Minibinder design against a Pseudoalteromonas CASTOR ACT domain-containing protein

The surface this binder covers is a stretch of beta strands and their flanking loops on a CASTOR ACT domain-containing protein from Pseudoalteromonas. The 72-residue binder pairs its first strand with a target strand and rests its first helix against a nearby loop. All structures and effects on binding described here are computed predictions, not measurements.

Target sequence: MNFNLRVLPELYSIYKLKDLSNIELPKTREFFSLTVTDDEYSLISSVEIDSEYESVSRNWKCIKVDGELPFDAVGVTASLCSAVANGGVSLFAVCTHDRDFILIEENTLEQAIELLKGAGHKFDL

Starting binder sequence: DDEDQAALRRMLRAIDRYDVLIFQLTNAGEDPYNAVFIRYRKADGELAEARFDEDSIAEPALAAIERLERDN

Backbone model:
Amino acid sequence: MNFNLRVLPELYSIYKLKDLSNIELPKTREFFSLTVTDDEYSLISSVEIDSEYESVSRNWKCIKVDGELPFDAVGVTASLCSAVANGGVSLFAVCTHDRDFILIEENTLEQAIELLKGAGHKFDL
Amino acid sequence: DDEDQAALRRMLRAIDRYDVLIFQLTNAGEDPYNAVFIRYRKADGELAEARFDEDSIAEPALAAIERLERDN
């Protein structure tokens, strides 16, 4: 199954937060994602955050899958991740219920795009 | 914005109060909606999931809180 993909223009950072007591939403209209589980608090953002964090990984680019996905989003993410990973490019995937985002380090973005195109996916302008 | 921030803090208190296993809030950027996803354990012990999508962050967060309150 082939998808239309789009590279978002911003650089993203992936933060591991210390706690949530004074968290503020990123002040941007661009993509961001906050995930809270029982053992980790994670925030992906294109803007610098005010909240304290344990660690940060910077200089990621985000590839977005255009359109809503079927409810079986796991199969979609696995297909996209496999195309990139089989070519030896590291990635970080964010699955929401009906949206997929794939983070690729900036220095390997061109390689990731070629792998995805080689798998038959298209990139929108 | 101030409304969205208040809704986030209220949602975080709900996560502490109820047995929420996963909470995710995503702003999809240029798309017209924000998504809140929760996976939680109901009072009877069963796992449940719910997703809420709206044009703001406050609306889906409040909807998620209502679902948690209704199921517990």

Edits always refer to binder residues. Each mutant is made from and compared with the baseline, the best design so far, which is initially the starting binder.

1. Problem: What is the predicted verdict on L8→W/G29→L/R51→H? Solution: Strongly detrimental. In the first helix, L8 touches target L25, whereas tryptophan spreads across target I23 to P26, F32 and L34. The new loop leucine reaches target R6, L8 and E30, and H51 in the third strand loses a salt bridge to target D98. Binder Q5 and R9 lose hydrogen bonds, so the bulky ring may displace the helix, though no edit is tested alone.

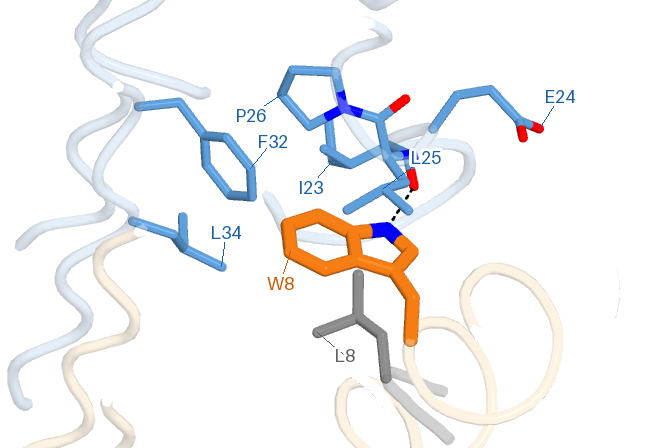
L8→W beside target I23 to P26, F32 and L34, with the old side chain gray, the new one orange and target residues blue. Throughout, dashed lines are the polar contacts of just the one model drawn; the description keeps to bonds found in a majority of the models.

2. Problem: Is R9→I predicted to weaken binding? Solution: Yes, it is. From the first helix, R9 hydrogen-bonds to the backbone of target S21 and I23 and lies against target N22. Isoleucine makes no lasting contact, probably because its short, nonpolar side chain can neither reach this loop nor donate hydrogen bonds.

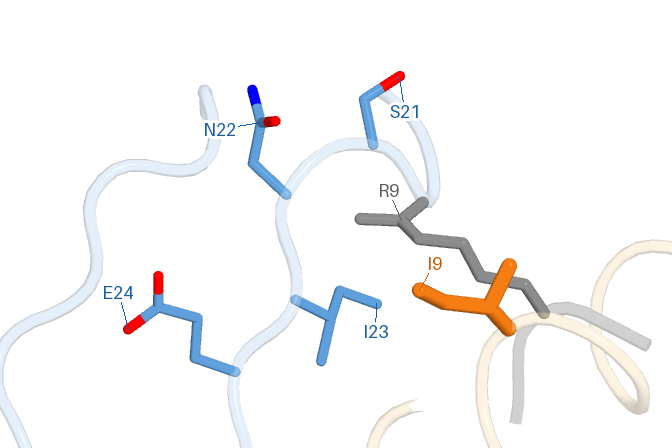
R9→I beside target S21, N22, I23 and E24.

3. Problem: Label D1→L/L8→F/L21→V as gain, loss or neutral for predicted binding. Solution: A large loss. Binder position 1 stays free of the target, and position 21 in the first strand still only grazes it. F8 extends beyond target L25 to I23, E24, F32 and L34, while binder Q5 and R9 again lose hydrogen bonds. The parallel with tryptophan suggests that an aromatic ring here costs more than its extra packing returns.

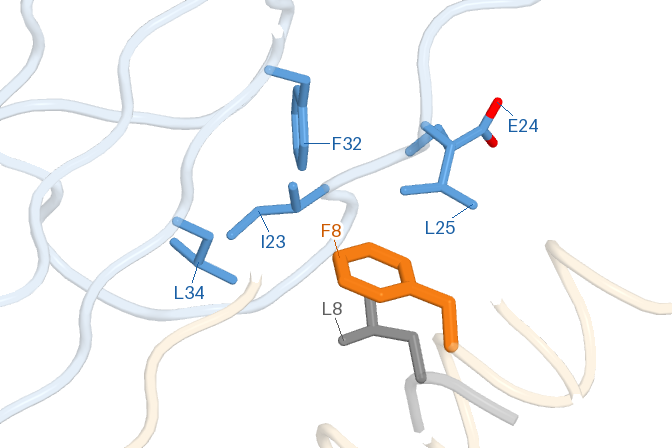
L8→F beside target I23, E24, L25, F32 and L34.

4. Problem: What is the computed verdict on D16→R/N27→S/I57→A? Solution: Strongly detrimental. R16 in the first helix only brushes target L20 and S21. S27 keeps the strand pairing with target F32 but drops asparagine's hydrogen bonds to the backbone of target R29 and E30. In the second helix, A57 gives up isoleucine's contact with target L25 and F32. Uncovering that hydrophobic patch is a plausible cause, though not an isolated one.

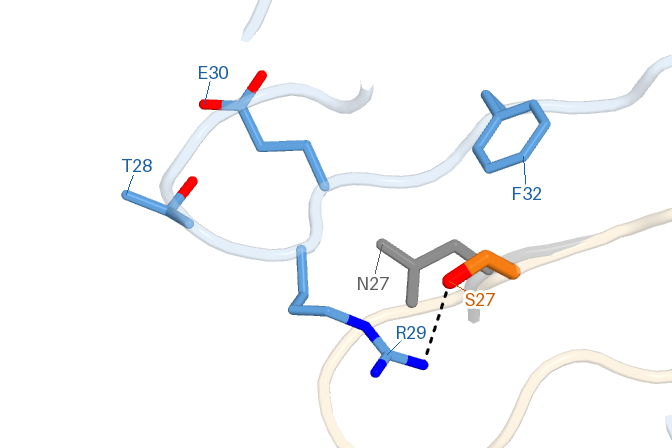
N27→S beside target T28, R29, E30 and F32.

5. Problem: Does D1→G/G29→P/E30→R weaken modelled binding? Solution: No, it looks unaffected, and the baseline stays. Position 1 remains out of contact. In the binder loop, proline rests against target L8, E30, F31, K64 and F101, where glycine made little contact. R30, however, turns a salt bridge with target R6 into a meeting of like charges, so the effects may cancel.

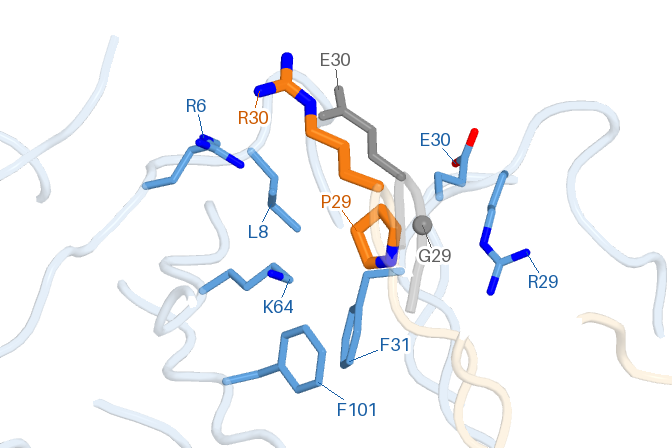
G29→P/E30→R among target R6, L8, E30, F31, K64 and F101.

6. Problem: Label D1→S/N27→E/F37→I as a predicted gain, loss or neutral change. Solution: A large loss. Position 1 stays free, and position 37 in the second strand still skims target H97. E27 gains a salt bridge to target R29 but gives up hydrogen bonds to that loop's backbone and packing against target F32. Binder R9 also loses its contacts. A carboxylate may fit poorly here, although the accompanying edits could contribute.

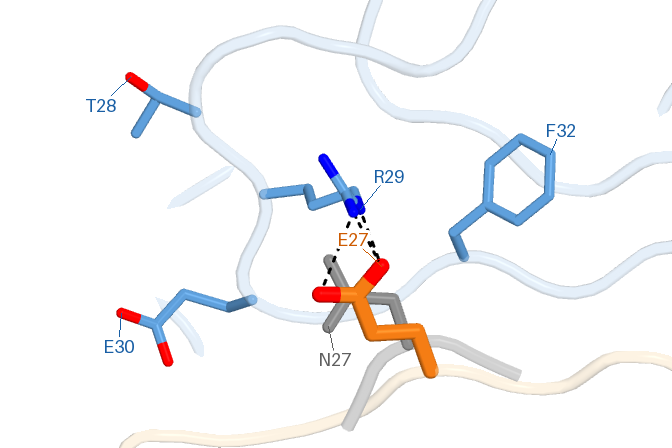
N27→E beside target T28, R29, E30 and F32.

7. Problem: What is the predicted verdict on R9→N/L25→M/E30→K? Solution: Detrimental. N9 lets go of target S21 to I23, and K30 loses the salt bridge to target R6. In the first strand, M25 keeps its backbone pairing with target L34 but no longer leans on target F32. Any of these losses could account for the decline.

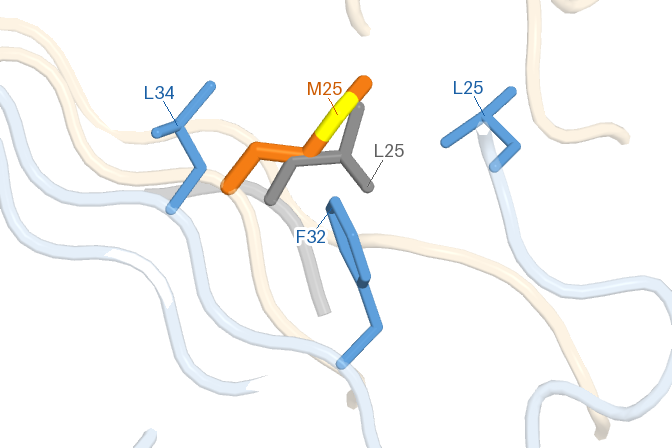
Binder L25→M beside target L25, F32 and L34.

8. Problem: Is N27→S/A28→I/I57→V expected to weaken binding? Solution: No, it is predicted to strengthen it, and this mutant becomes the baseline. At the end of the first strand, A28 offered a backbone hydrogen bond to target K64, whereas I28 nestles against target K64, R99 and F101. Their long carbon chains and aromatic ring plausibly suit a branched hydrophobe. S27 hydrogen-bonds to target R29, and V57, unlike alanine, still reaches target L25. Binder R9 loses its contacts, so they are not indispensable. No single edit can be credited, and serine also appears in mutant 4.

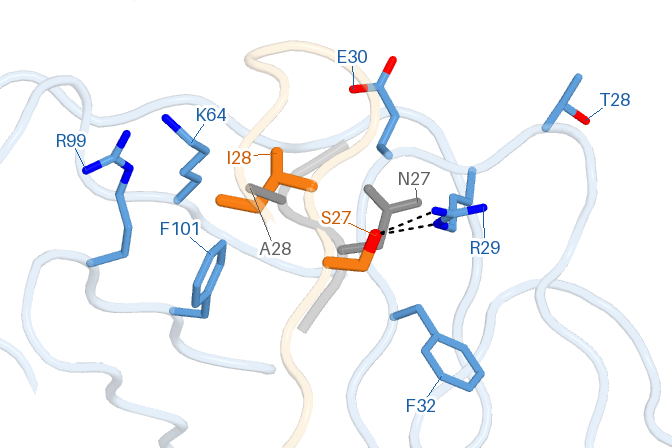
N27→S/A28→I among target R29, F32, K64, R99 and F101.

9. Problem: Label I22→R/E30→R/R51→H as gain, loss or neutral for computed binding. Solution: A gain, and all three edits carry forward. In the baseline, binder E30 pairs with target R6 but also sits near the negative target E30. Arginine replaces that arrangement with a salt bridge to target E30. Binder positions 22 and 51 keep touching target T37 and H97, respectively. Charge reversal is a likely contributor, but its value seems to depend on context, since R30 meets target R6 in mutant 5.

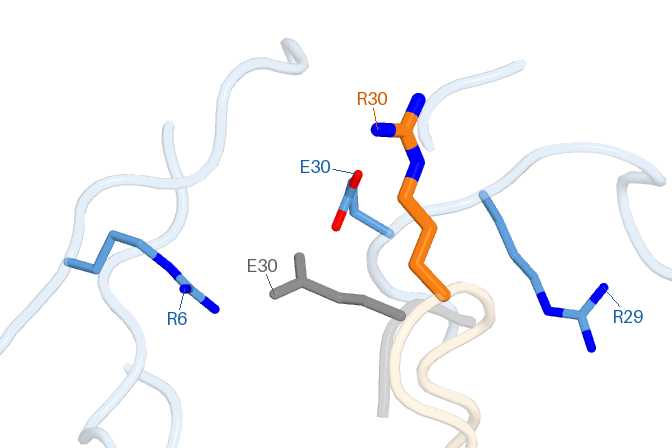
Binder E30→R beside target R6, R29 and E30.

10. Problem: What is the modelled verdict on L21→M/F23→Y/Y33→M? Solution: Strongly detrimental. The mutant cannot be placed reliably on the target, so its contacts are unknown. In the baseline, L21 is peripheral, F23 lies against target L34 and V36, and Y33 in the second strand hydrogen-bonds to target T96 and D98. Adding a hydroxyl at the nonpolar site, or removing tyrosine from the polar one, could be responsible.

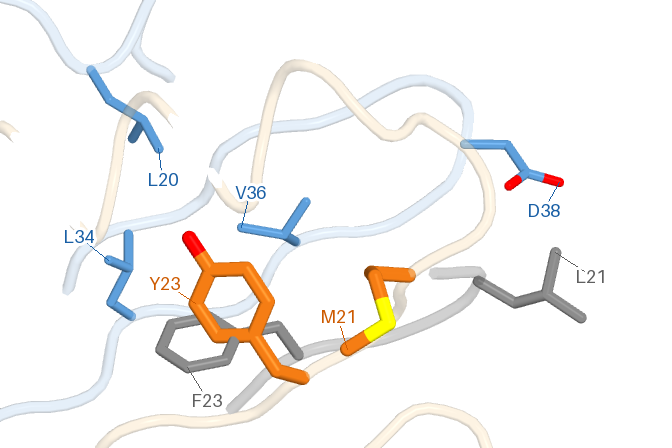
L21→M/F23→Y with target L20, L34, V36 and D38.

11. Problem: Does D1→A/L25→V/Y33→E weaken predicted binding? Solution: Yes, greatly. Position 1 still makes no lasting contact. V25 keeps the strand pairing, but its shorter side chain touches target L34 instead of F32. E33 forms a salt bridge to target R99 at the expense of tyrosine's packing and its hydrogen bonds to target T96 and D98. The new charge pair apparently cannot make up for these losses.

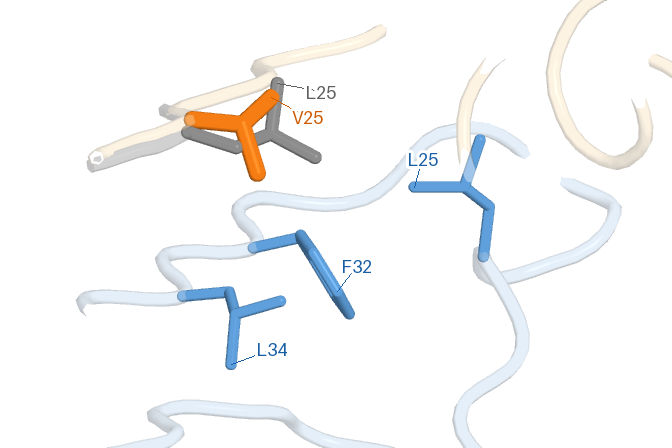
Binder L25→V beside target L25, F32 and L34.

12. Problem: Label G29→P as a predicted gain, loss or neutral change. Solution: A gain, and proline joins the baseline. Glycine's backbone hydrogen bond with target R29 gives way to proline packing against the same residue. The ring may also stiffen the binder loop in a useful shape. This edit stands alone and earns the credit, though mutant 5 shows no net benefit from it in different company.

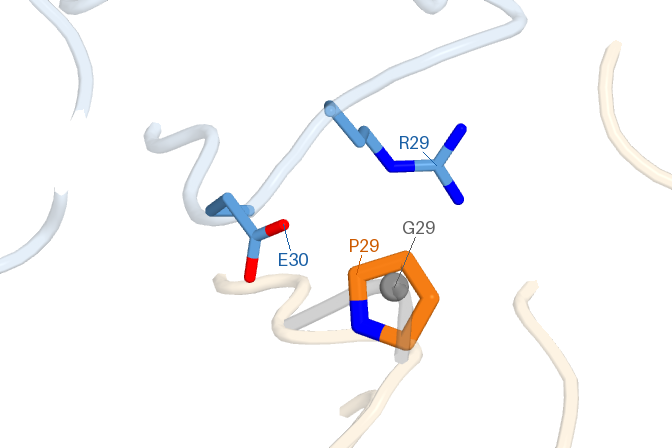
G29→P beside target R29 and E30.

13. Problem: What is the computed verdict on I15→L/D31→E/E59→A? Solution: Neutral, so the baseline stays. L15 in the first helix makes firmer contact with target V36, and position 59 in the second helix remains off the interface. In the loop, E31 preserves aspartate's salt bridges to target K64 and R99.

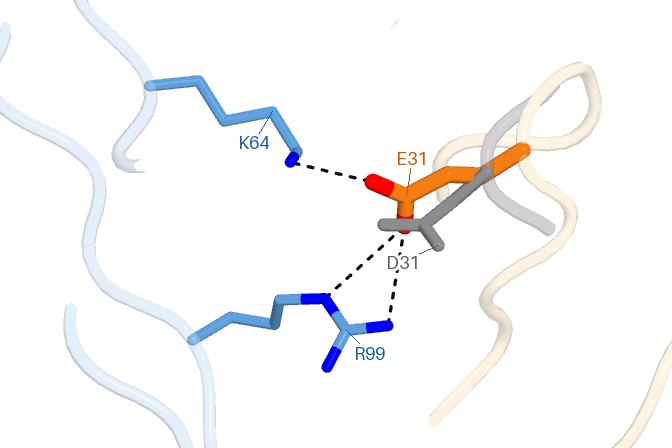
D31→E beside target K64 and R99.

14. Problem: Does D31→E alone weaken modelled binding? Solution: No, it looks unaffected, and D31 is kept. Either acid pairs with target K64 and R99, and glutamate adds some packing against that lysine. The flexible target side chains probably absorb the difference in length.

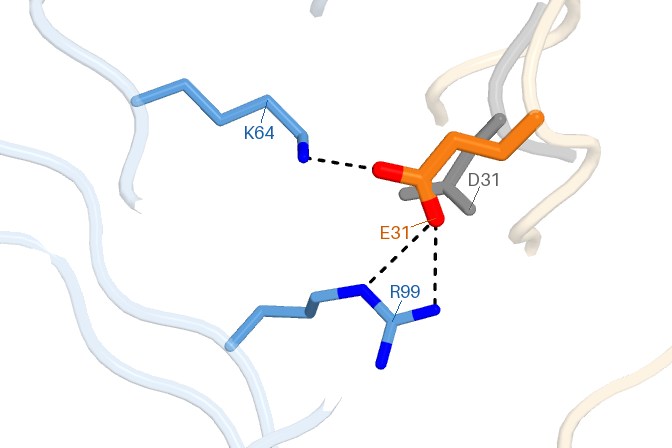
The single edit D31→E with target K64 and R99.

15. Problem: Label D16→R/L21→P/P60→A as gain, loss or neutral for predicted binding. Solution: Neutral, and none is adopted. Binder helix positions 16 and 60 have no lasting target contact before or after. P21, like leucine, only skims target V36 to D38, which may be why proline is tolerated at this end of the strand.

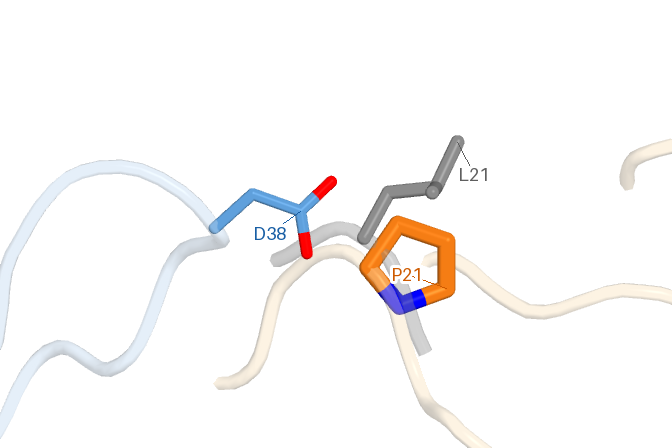
L21→P beside target D38.

16. Problem: What is the predicted verdict on R22→I/S27→N/P29→G? Solution: Strongly detrimental. These edits restore starting residues. I22 still touches target T37, but N27 lacks serine's hydrogen bond to target R29, and G29 lacks proline's packing there. Binder Q24 and Y33 also lose hydrogen bonds to target C95 and T96, respectively. Given mutant 12, removing proline probably explains part of the drop.

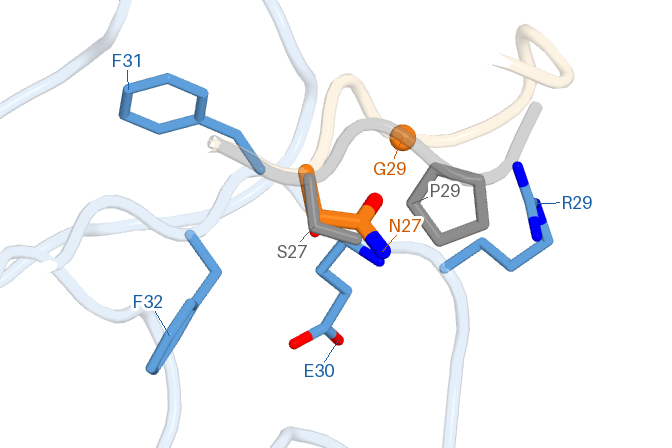
S27→N/P29→G beside target R29, E30, F31 and F32.

The best design overall is mutant 12, which carries I22→R/N27→S/A28→I/G29→P/E30→R/R51→H/I57→V. Its interface is modelled with confidence, and it is predicted to bind far better than the starting binder.

Final binder sequence: DDEDQAALRRMLRAIDRYDVLRFQLTSIPRDPYNAVFIRYRKADGELAEAHFDEDSVAEPALAAIERLERDN

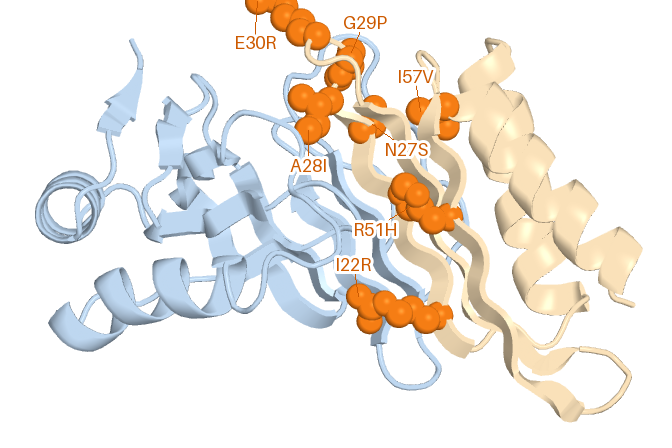
The whole final complex, with the target pale blue, the binder pale orange and side chains that differ from the start as orange spheres.

The predictions favor a binder whose positions 23, 25 and 27 pair backbone to backbone with target V36, L34 and F32. Along that strand they favor nonpolar F23 and L25, and a branched I28 against target K64 and F101, whose benefit appears together with a small, polar S27 and V57. In the following loop, they favor proline at 29, arginine at 30 where it can face target E30, and either acid at 31 for target K64 and R99. Binder Y33 supplies a ring and hydroxyl to the target loop from T96 to R99, while L8 and V57 cover target L25 and binder Q5 hydrogen-bonds to the nearby backbone.

The predictions disfavor isoleucine at binder position 9, at least in the starting design. Judging from combined edits only, they also argue against aromatic rings at 8, glutamate at 27, alanine at 57, and the tested replacements for binder F23, L25 and Y33.